Side-chain replacements in an antibody Fv directed at a MarR family regulator

The surface covered by the binder spanned several helices of the target, together with neighbouring strands and loops, and mixed charged side chains with a few exposed hydrophobic ones. The target was a DNA-binding MarR family transcriptional regulator from Actinomycetes, possibly a single domain of it, and the binder was an antibody Fv. All structures and changes in binding were computed, not measured.

Target sequence: MTSLDGPFATTEQELADAASATDAASATDAGSAADARSAAAEAQALAERNLCGLVSALSRQIEQHVRERAVTLNLTAPQATALRELSAPLTMRDLADRMGCEPSNATFVIDRLEEQGLVERRPHPSDRRAKQLVLTSEGSALRERLLEILTEGSPMAGFSPQEQTLLQDLLQRALH

Starting Fv: VH: QVQLQESGPGLVKPSETLSLTCTVSGFLLLLYSYHWVRQAPGKGLEWLGVIDYGGYSQYNTPFTSRLTISVDTSKNQFSLKLSSVTAADTAVYYCARGLGSHLSHWGQGTLVTVSS VL: EIVLTQSPDFQSVTPKEKVTITCRASQSILGVLHWYQQKPDQSPKLLIKHASTLQSGIPSRFSGSGSGTDFTLTINSLEAEDAATYYCQQYDGLPMTFGQGTKLEIK

Residues are numbered sequentially along each chain, with H: and L: marking the binder's heavy and light chains and target residues left unprefixed. Each design was made from, and compared with, the best found so far, termed the parent sequence.

The first design, L:L30S, replaced a CDR-L1 leucine that lay against E120, R122 and T136. Predicted binding under this replacement was preserved. The serine only grazed T136 and S137, suggesting that the leucine's packing was dispensable. The parent sequence was retained.

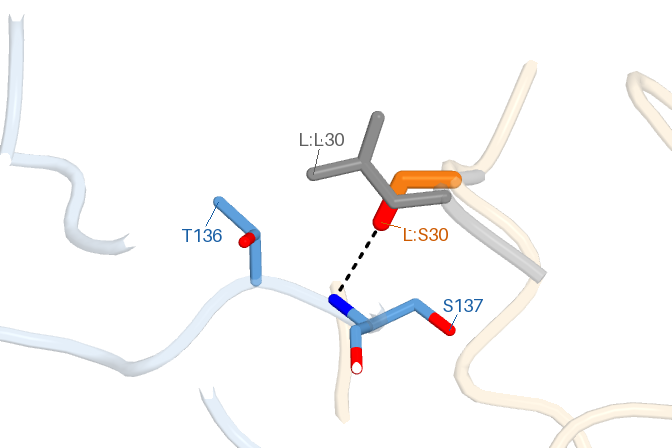
L:L30S near T136 and S137, with the old binder overlaid on the new pose, the old side chain in gray, the new in orange and target residues in blue. In every panel, a dashed line is a polar contact in that particular model; some don't hold up in repeat predictions, and the text doesn't count them.

In CDR-H1, H:L31F exchanged a leucine that rested on R84 and L147 and made a backbone hydrogen bond to R143. With phenylalanine introduced, computed affinity rose sharply, and this design became the parent sequence. The residue kept those contacts and added E85, while H:L99 reached L147. A broad ring probably covered the aliphatic portions of the charged side chains better than leucine did.

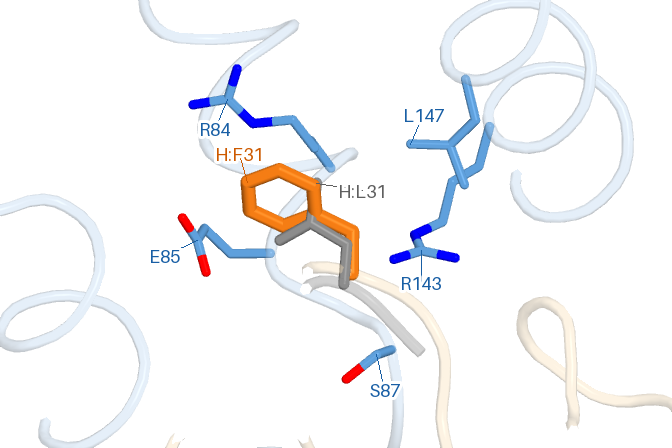
H:L31F among R84, E85, R143 and L147.

H:F31K put lysine in place of that ring on R84, E85 and L147, and came with H:S57T at a CDR-H2 position lacking stable contacts. With both in place, the modelled binder appeared to underperform the parent sequence by a wide margin. Lysine retained only L147, and the threonine made no lasting contact. Losing the ring and placing a positive charge near R84 were plausible causes, although neither replacement was tested alone.

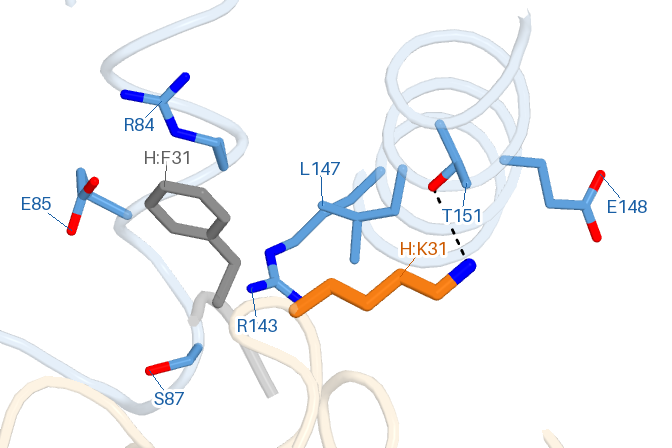
H:F31K with R84, E85, R143, L147 and nearby target residues.

The next design combined H:F31Q, at the same site, with H:Y53Q, H:Y56F and L:L30Y. In CDR-H2, H:Y53 had hydrogen-bonded to Q172 and H:Y56 had lain on L90 and D94, while L:L30 had contacted E120, R122, T136 and S137. Scoring suggested much poorer binding. The complex could not be modelled reliably, so contacts offered no explanation.

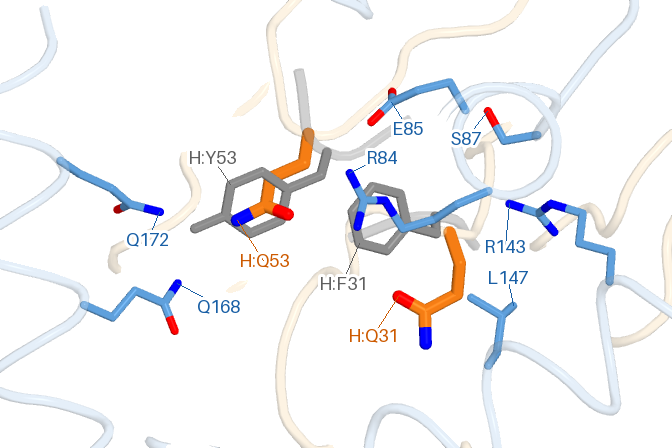
H:F31Q and H:Y53Q, shown with R84, E85, L147, Q168 and Q172.

L:A51E altered a CDR-L2 alanine that had no persistent target partner. With this replacement made, binding was predicted to be comparable. The glutamate hydrogen-bonded to S137, and H:S33 to the backbone of S87, but these bonds may only have repaid the cost of displacing water. The replacement was not kept.

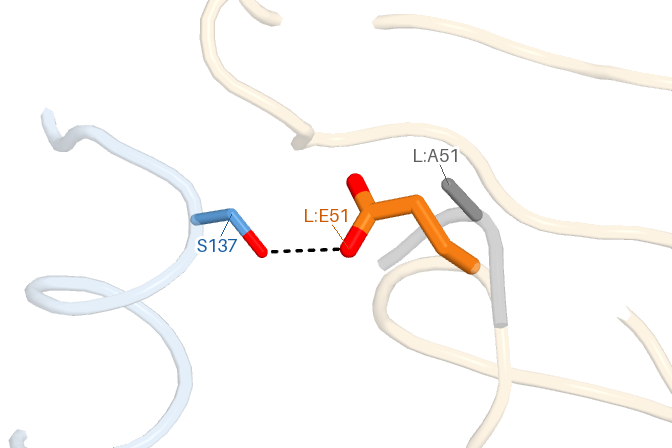
L:A51E beside S137.

H:F31Y added a hydroxyl to the ring on R84, E85 and L147, while L:L30S again removed the leucine beside E120, R122 and T136. Modelled binding under the pair was preserved, and the parent sequence stood. Tyrosine reproduced the phenylalanine's contacts, consistent with the ring being the useful feature, and the serine touched its neighbours only lightly.

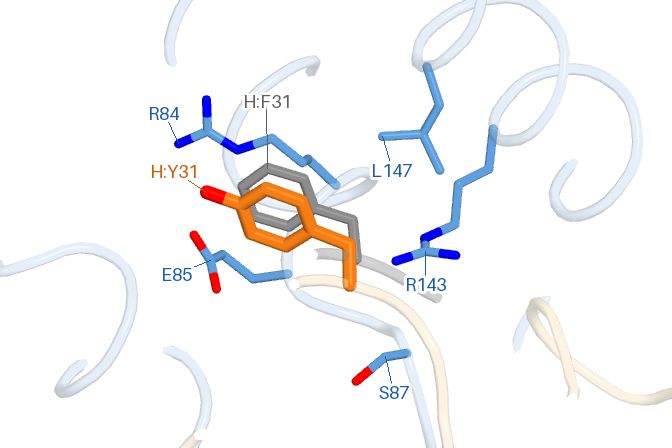
H:F31Y among R84, E85, R143 and L147.

H:F31D alone substituted a short, acidic side chain for the ring over R84, E85 and L147. With aspartate introduced, predicted affinity fell. It formed a salt bridge with R84 and kept L147 and the backbone bond to R143, but lost E85. Charge pairing apparently could not compensate for aromatic packing.

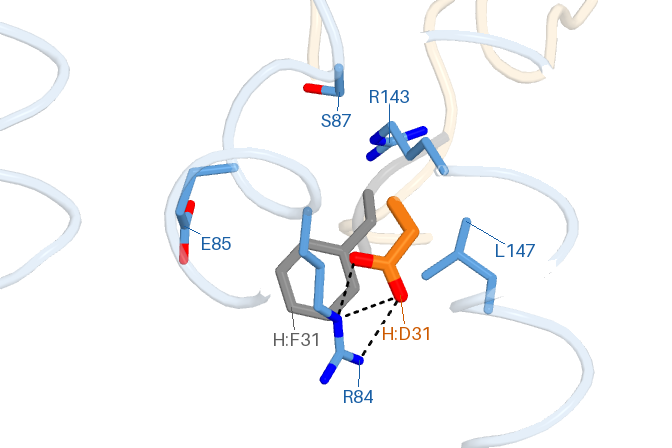
H:F31D among R84, E85, R143 and L147.

L:L30D and L:V32H changed two CDR-L1 residues that both leaned on T136, the leucine also contacting E120, R122 and S137. With these in place, the binder appeared to match the parent sequence in the predictions, and neither was adopted. The aspartate found no stable partner, and the histidine settled against S137. Contacts were both gained and lost elsewhere, perhaps offsetting one another.

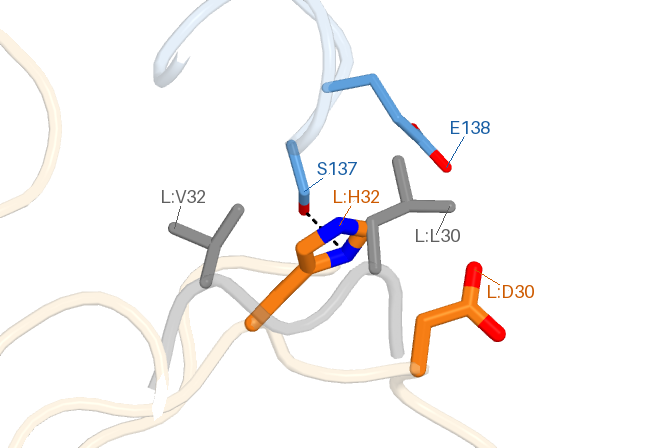
L:L30D and L:V32H near S137 and E138, with the old binder overlaid on the new pose.

L:G31Y enlarged a CDR-L1 glycine that brushed S137, and L:D92E lengthened the CDR-L3 aspartate salt-bridged to R122. Scoring the pair suggested poorer binding. The tyrosine made little contact, while the glutamate kept the bridge but approached the like-charged E120. That repulsion may have contributed, as may lost heavy-chain contacts with S140, L147 and T165.

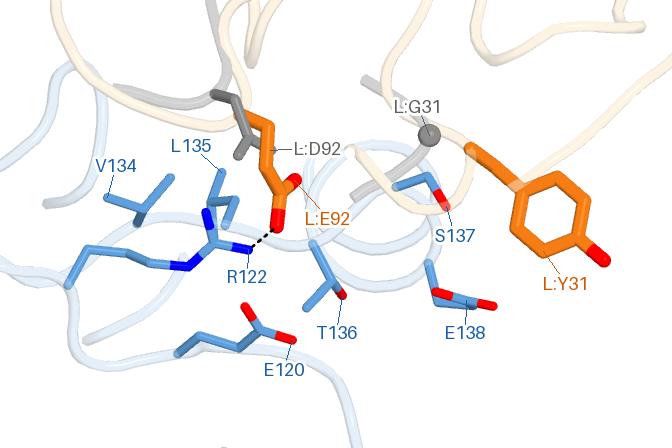
L:D92E and L:G31Y with E120, R122, S137 and E138.

In CDR-H3, H:H102L replaced a histidine in marginal contact with E144. Once this replacement was made, binding was expected to be poorer. Leucine was equally peripheral, and H:L99 lost its packing against L147. A polar residue may better suit the neighbouring carboxylate, though such sparse contacts explained little.

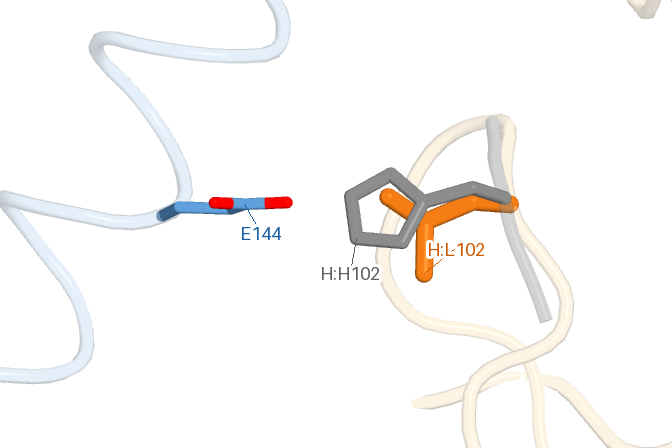
H:H102L beside E144.

Another design combined H:L99N, L:S28T, L:H50N and L:L94N. H:L99 in CDR-H3 had covered E144 and L147, L:S28 in CDR-L1 had grazed R122, L:H50 in CDR-L2 had engaged S140 and A141, and L:L94 in CDR-L3 had rested on P89 and P125. Predicted binding under these replacements was improved, and all four entered the parent sequence. H:N99 hydrogen-bonded to R143, L:N94 kept P125 and gained a backbone bond to Q132, L:N50 shifted to S137, and L:T28 remained peripheral. H:S33 and H:G100 also bonded to the backbone of S87. The new hydrogen bonds may have helped, but no single replacement could be credited.

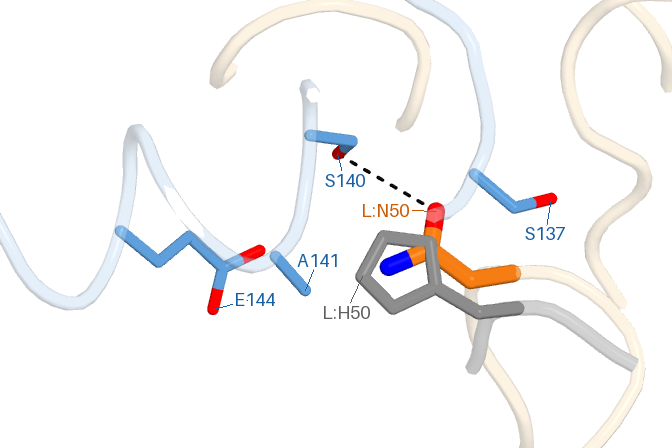
L:H50N with S137, S140, A141 and E144.

H:Y53T shortened the residue bonded to Q172, and L:G93Y enlarged a CDR-L3 glycine that skirted P89, Q132 and V134. With both introduced, computed affinity fell. The new tyrosine lay against R122 and P123, but the threonine had no stable contact, and packing on S87 and D94 was lost elsewhere. These losses possibly outweighed the added ring.

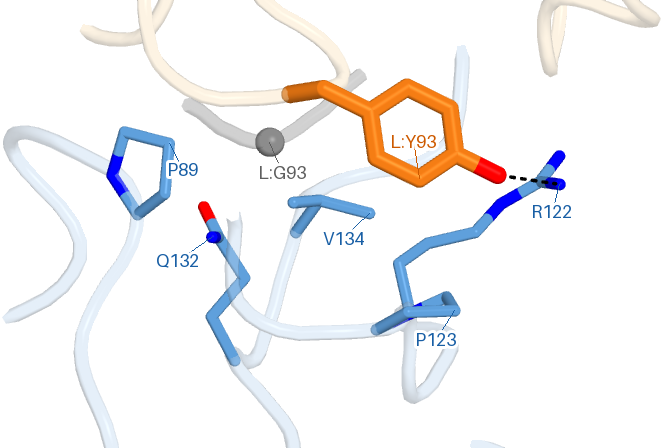
L:G93Y with P89, R122, P123, Q132 and V134.

H:F31D was then joined by H:H102V and the reversions L:N50H and L:N94L. In the parent sequence, H:F31 contacted R84, E85 and R143, H:H102 brushed S140 and E144, L:N50 touched S137, and L:N94 engaged P125 and Q132. With this set in place, the modelled binder appeared to underperform the parent sequence. Aspartate again paired with R84 and lost E85, valine grazed E144, histidine returned to S140 and A141, and leucine kept both of the asparagine's contacts. The decline agreed with that for H:F31D alone, though the other effects could not be separated.

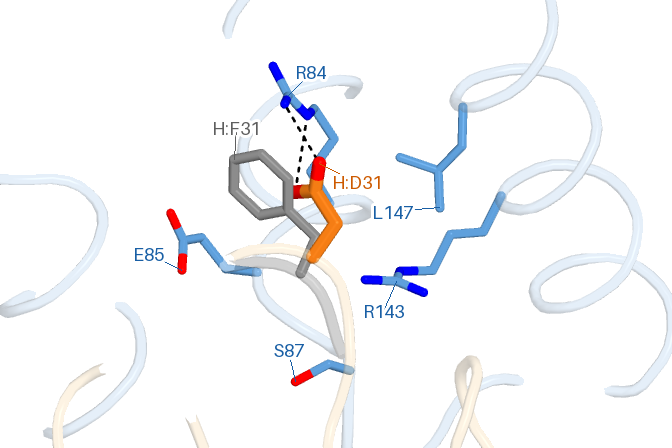
H:F31D with R84, E85, S87, R143 and L147.

H:G100A added a methyl group to the CDR-H3 glycine whose backbone bonded to S87, and L:N50H replaced the asparagine on S137. Scoring suggested better binding, and both were carried into the parent sequence. Alanine lost the backbone bond and sat loosely among L86, S87, L135, S140 and R143, while histidine regained its hydrogen bond to S140 and its packing on S140 and A141. H:D52 took over from H:S33 as a partner for S87, and H:Y56 left D94 for A88 and the backbone of P89. The gain could have reflected the histidine, this rearrangement or both.

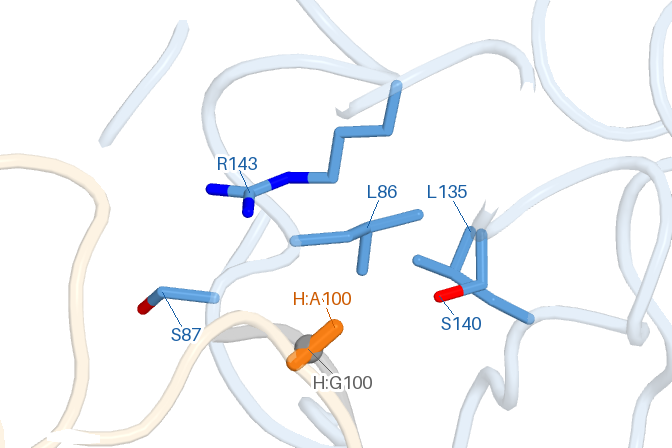
H:G100A among L86, S87, L135, S140 and R143.

H:F31K, removing the ring from R84 and E85, was paired with H:A100G, removing the methyl group near L86 and S87. With these replacements made, binding was predicted to be far poorer. Lysine packed at the site and formed a salt bridge with E85, but lay close to the positive R84. Glycine made only light contacts, and CDR-H2 lost its bond to S87 and its packing on A88 and P89. Repulsion and a looser loop interface may both have contributed.

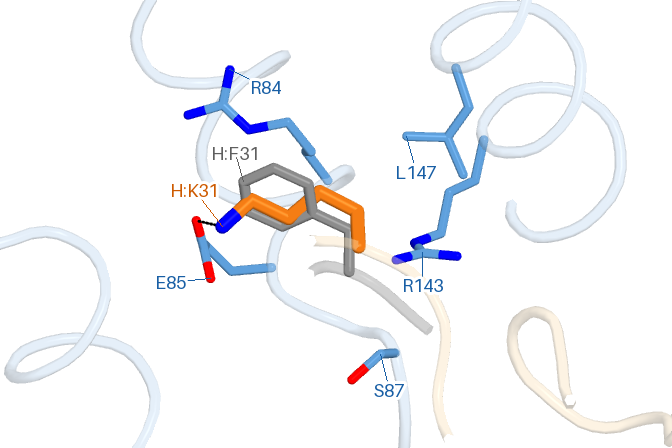
H:F31K among R84, E85, R143 and L147.

The best design overall carried H:L31F, H:L99N, H:G100A, L:S28T and L:L94N, with L:H50 restored. Its interface was modelled with confidence, and it was predicted to bind far better than the starting Fv.

Final Fv: VH: QVQLQESGPGLVKPSETLSLTCTVSGFLLLFYSYHWVRQAPGKGLEWLGVIDYGGYSQYNTPFTSRLTISVDTSKNQFSLKLSSVTAADTAVYYCARGNASHLSHWGQGTLVTVSS VL: EIVLTQSPDFQSVTPKEKVTITCRASQTILGVLHWYQQKPDQSPKLLIKHASTLQSGIPSRFSGSGSGTDFTLTINSLEAEDAATYYCQQYDGNPMTFGQGTKLEIK

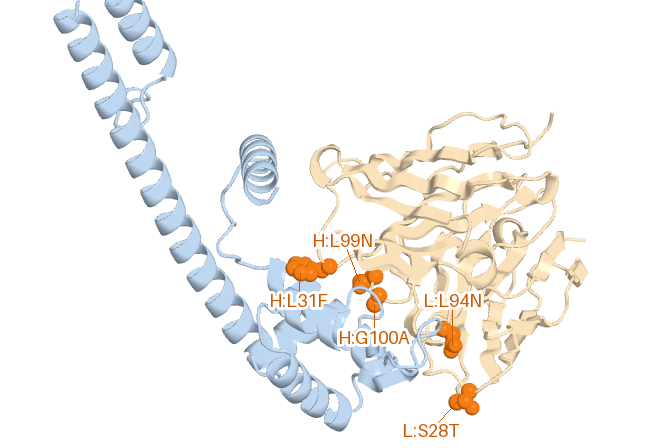
The final complex, with the target in pale blue, the binder in pale orange and side chains that differ from the start as orange spheres.

The predictions most clearly favoured an aromatic residue at H:31, phenylalanine or tyrosine, lying across R84 and E85. Leucine was much less effective, and every design with a charged residue or glutamine there fared worse, even when a salt bridge formed. On evidence from combined replacements only, they also favoured asparagine at H:99 facing R143, alanine at H:100 near S87 and histidine at L:50 against S140 and A141.

Around these positions, the preferred interface kept tyrosines at H:53 for Q172 and H:56 for the A88–L90 loop, along with salt bridges from H:D52 to R98, L:D92 to R122 and L:K49 to E144. Designs fared worse when they put an aliphatic residue at H:102 or tyrosine in place of L:G31 or L:G93, although only H:H102L was tested alone. L:30, L:32 and L:51 tolerated polar replacements, but without any predicted gain.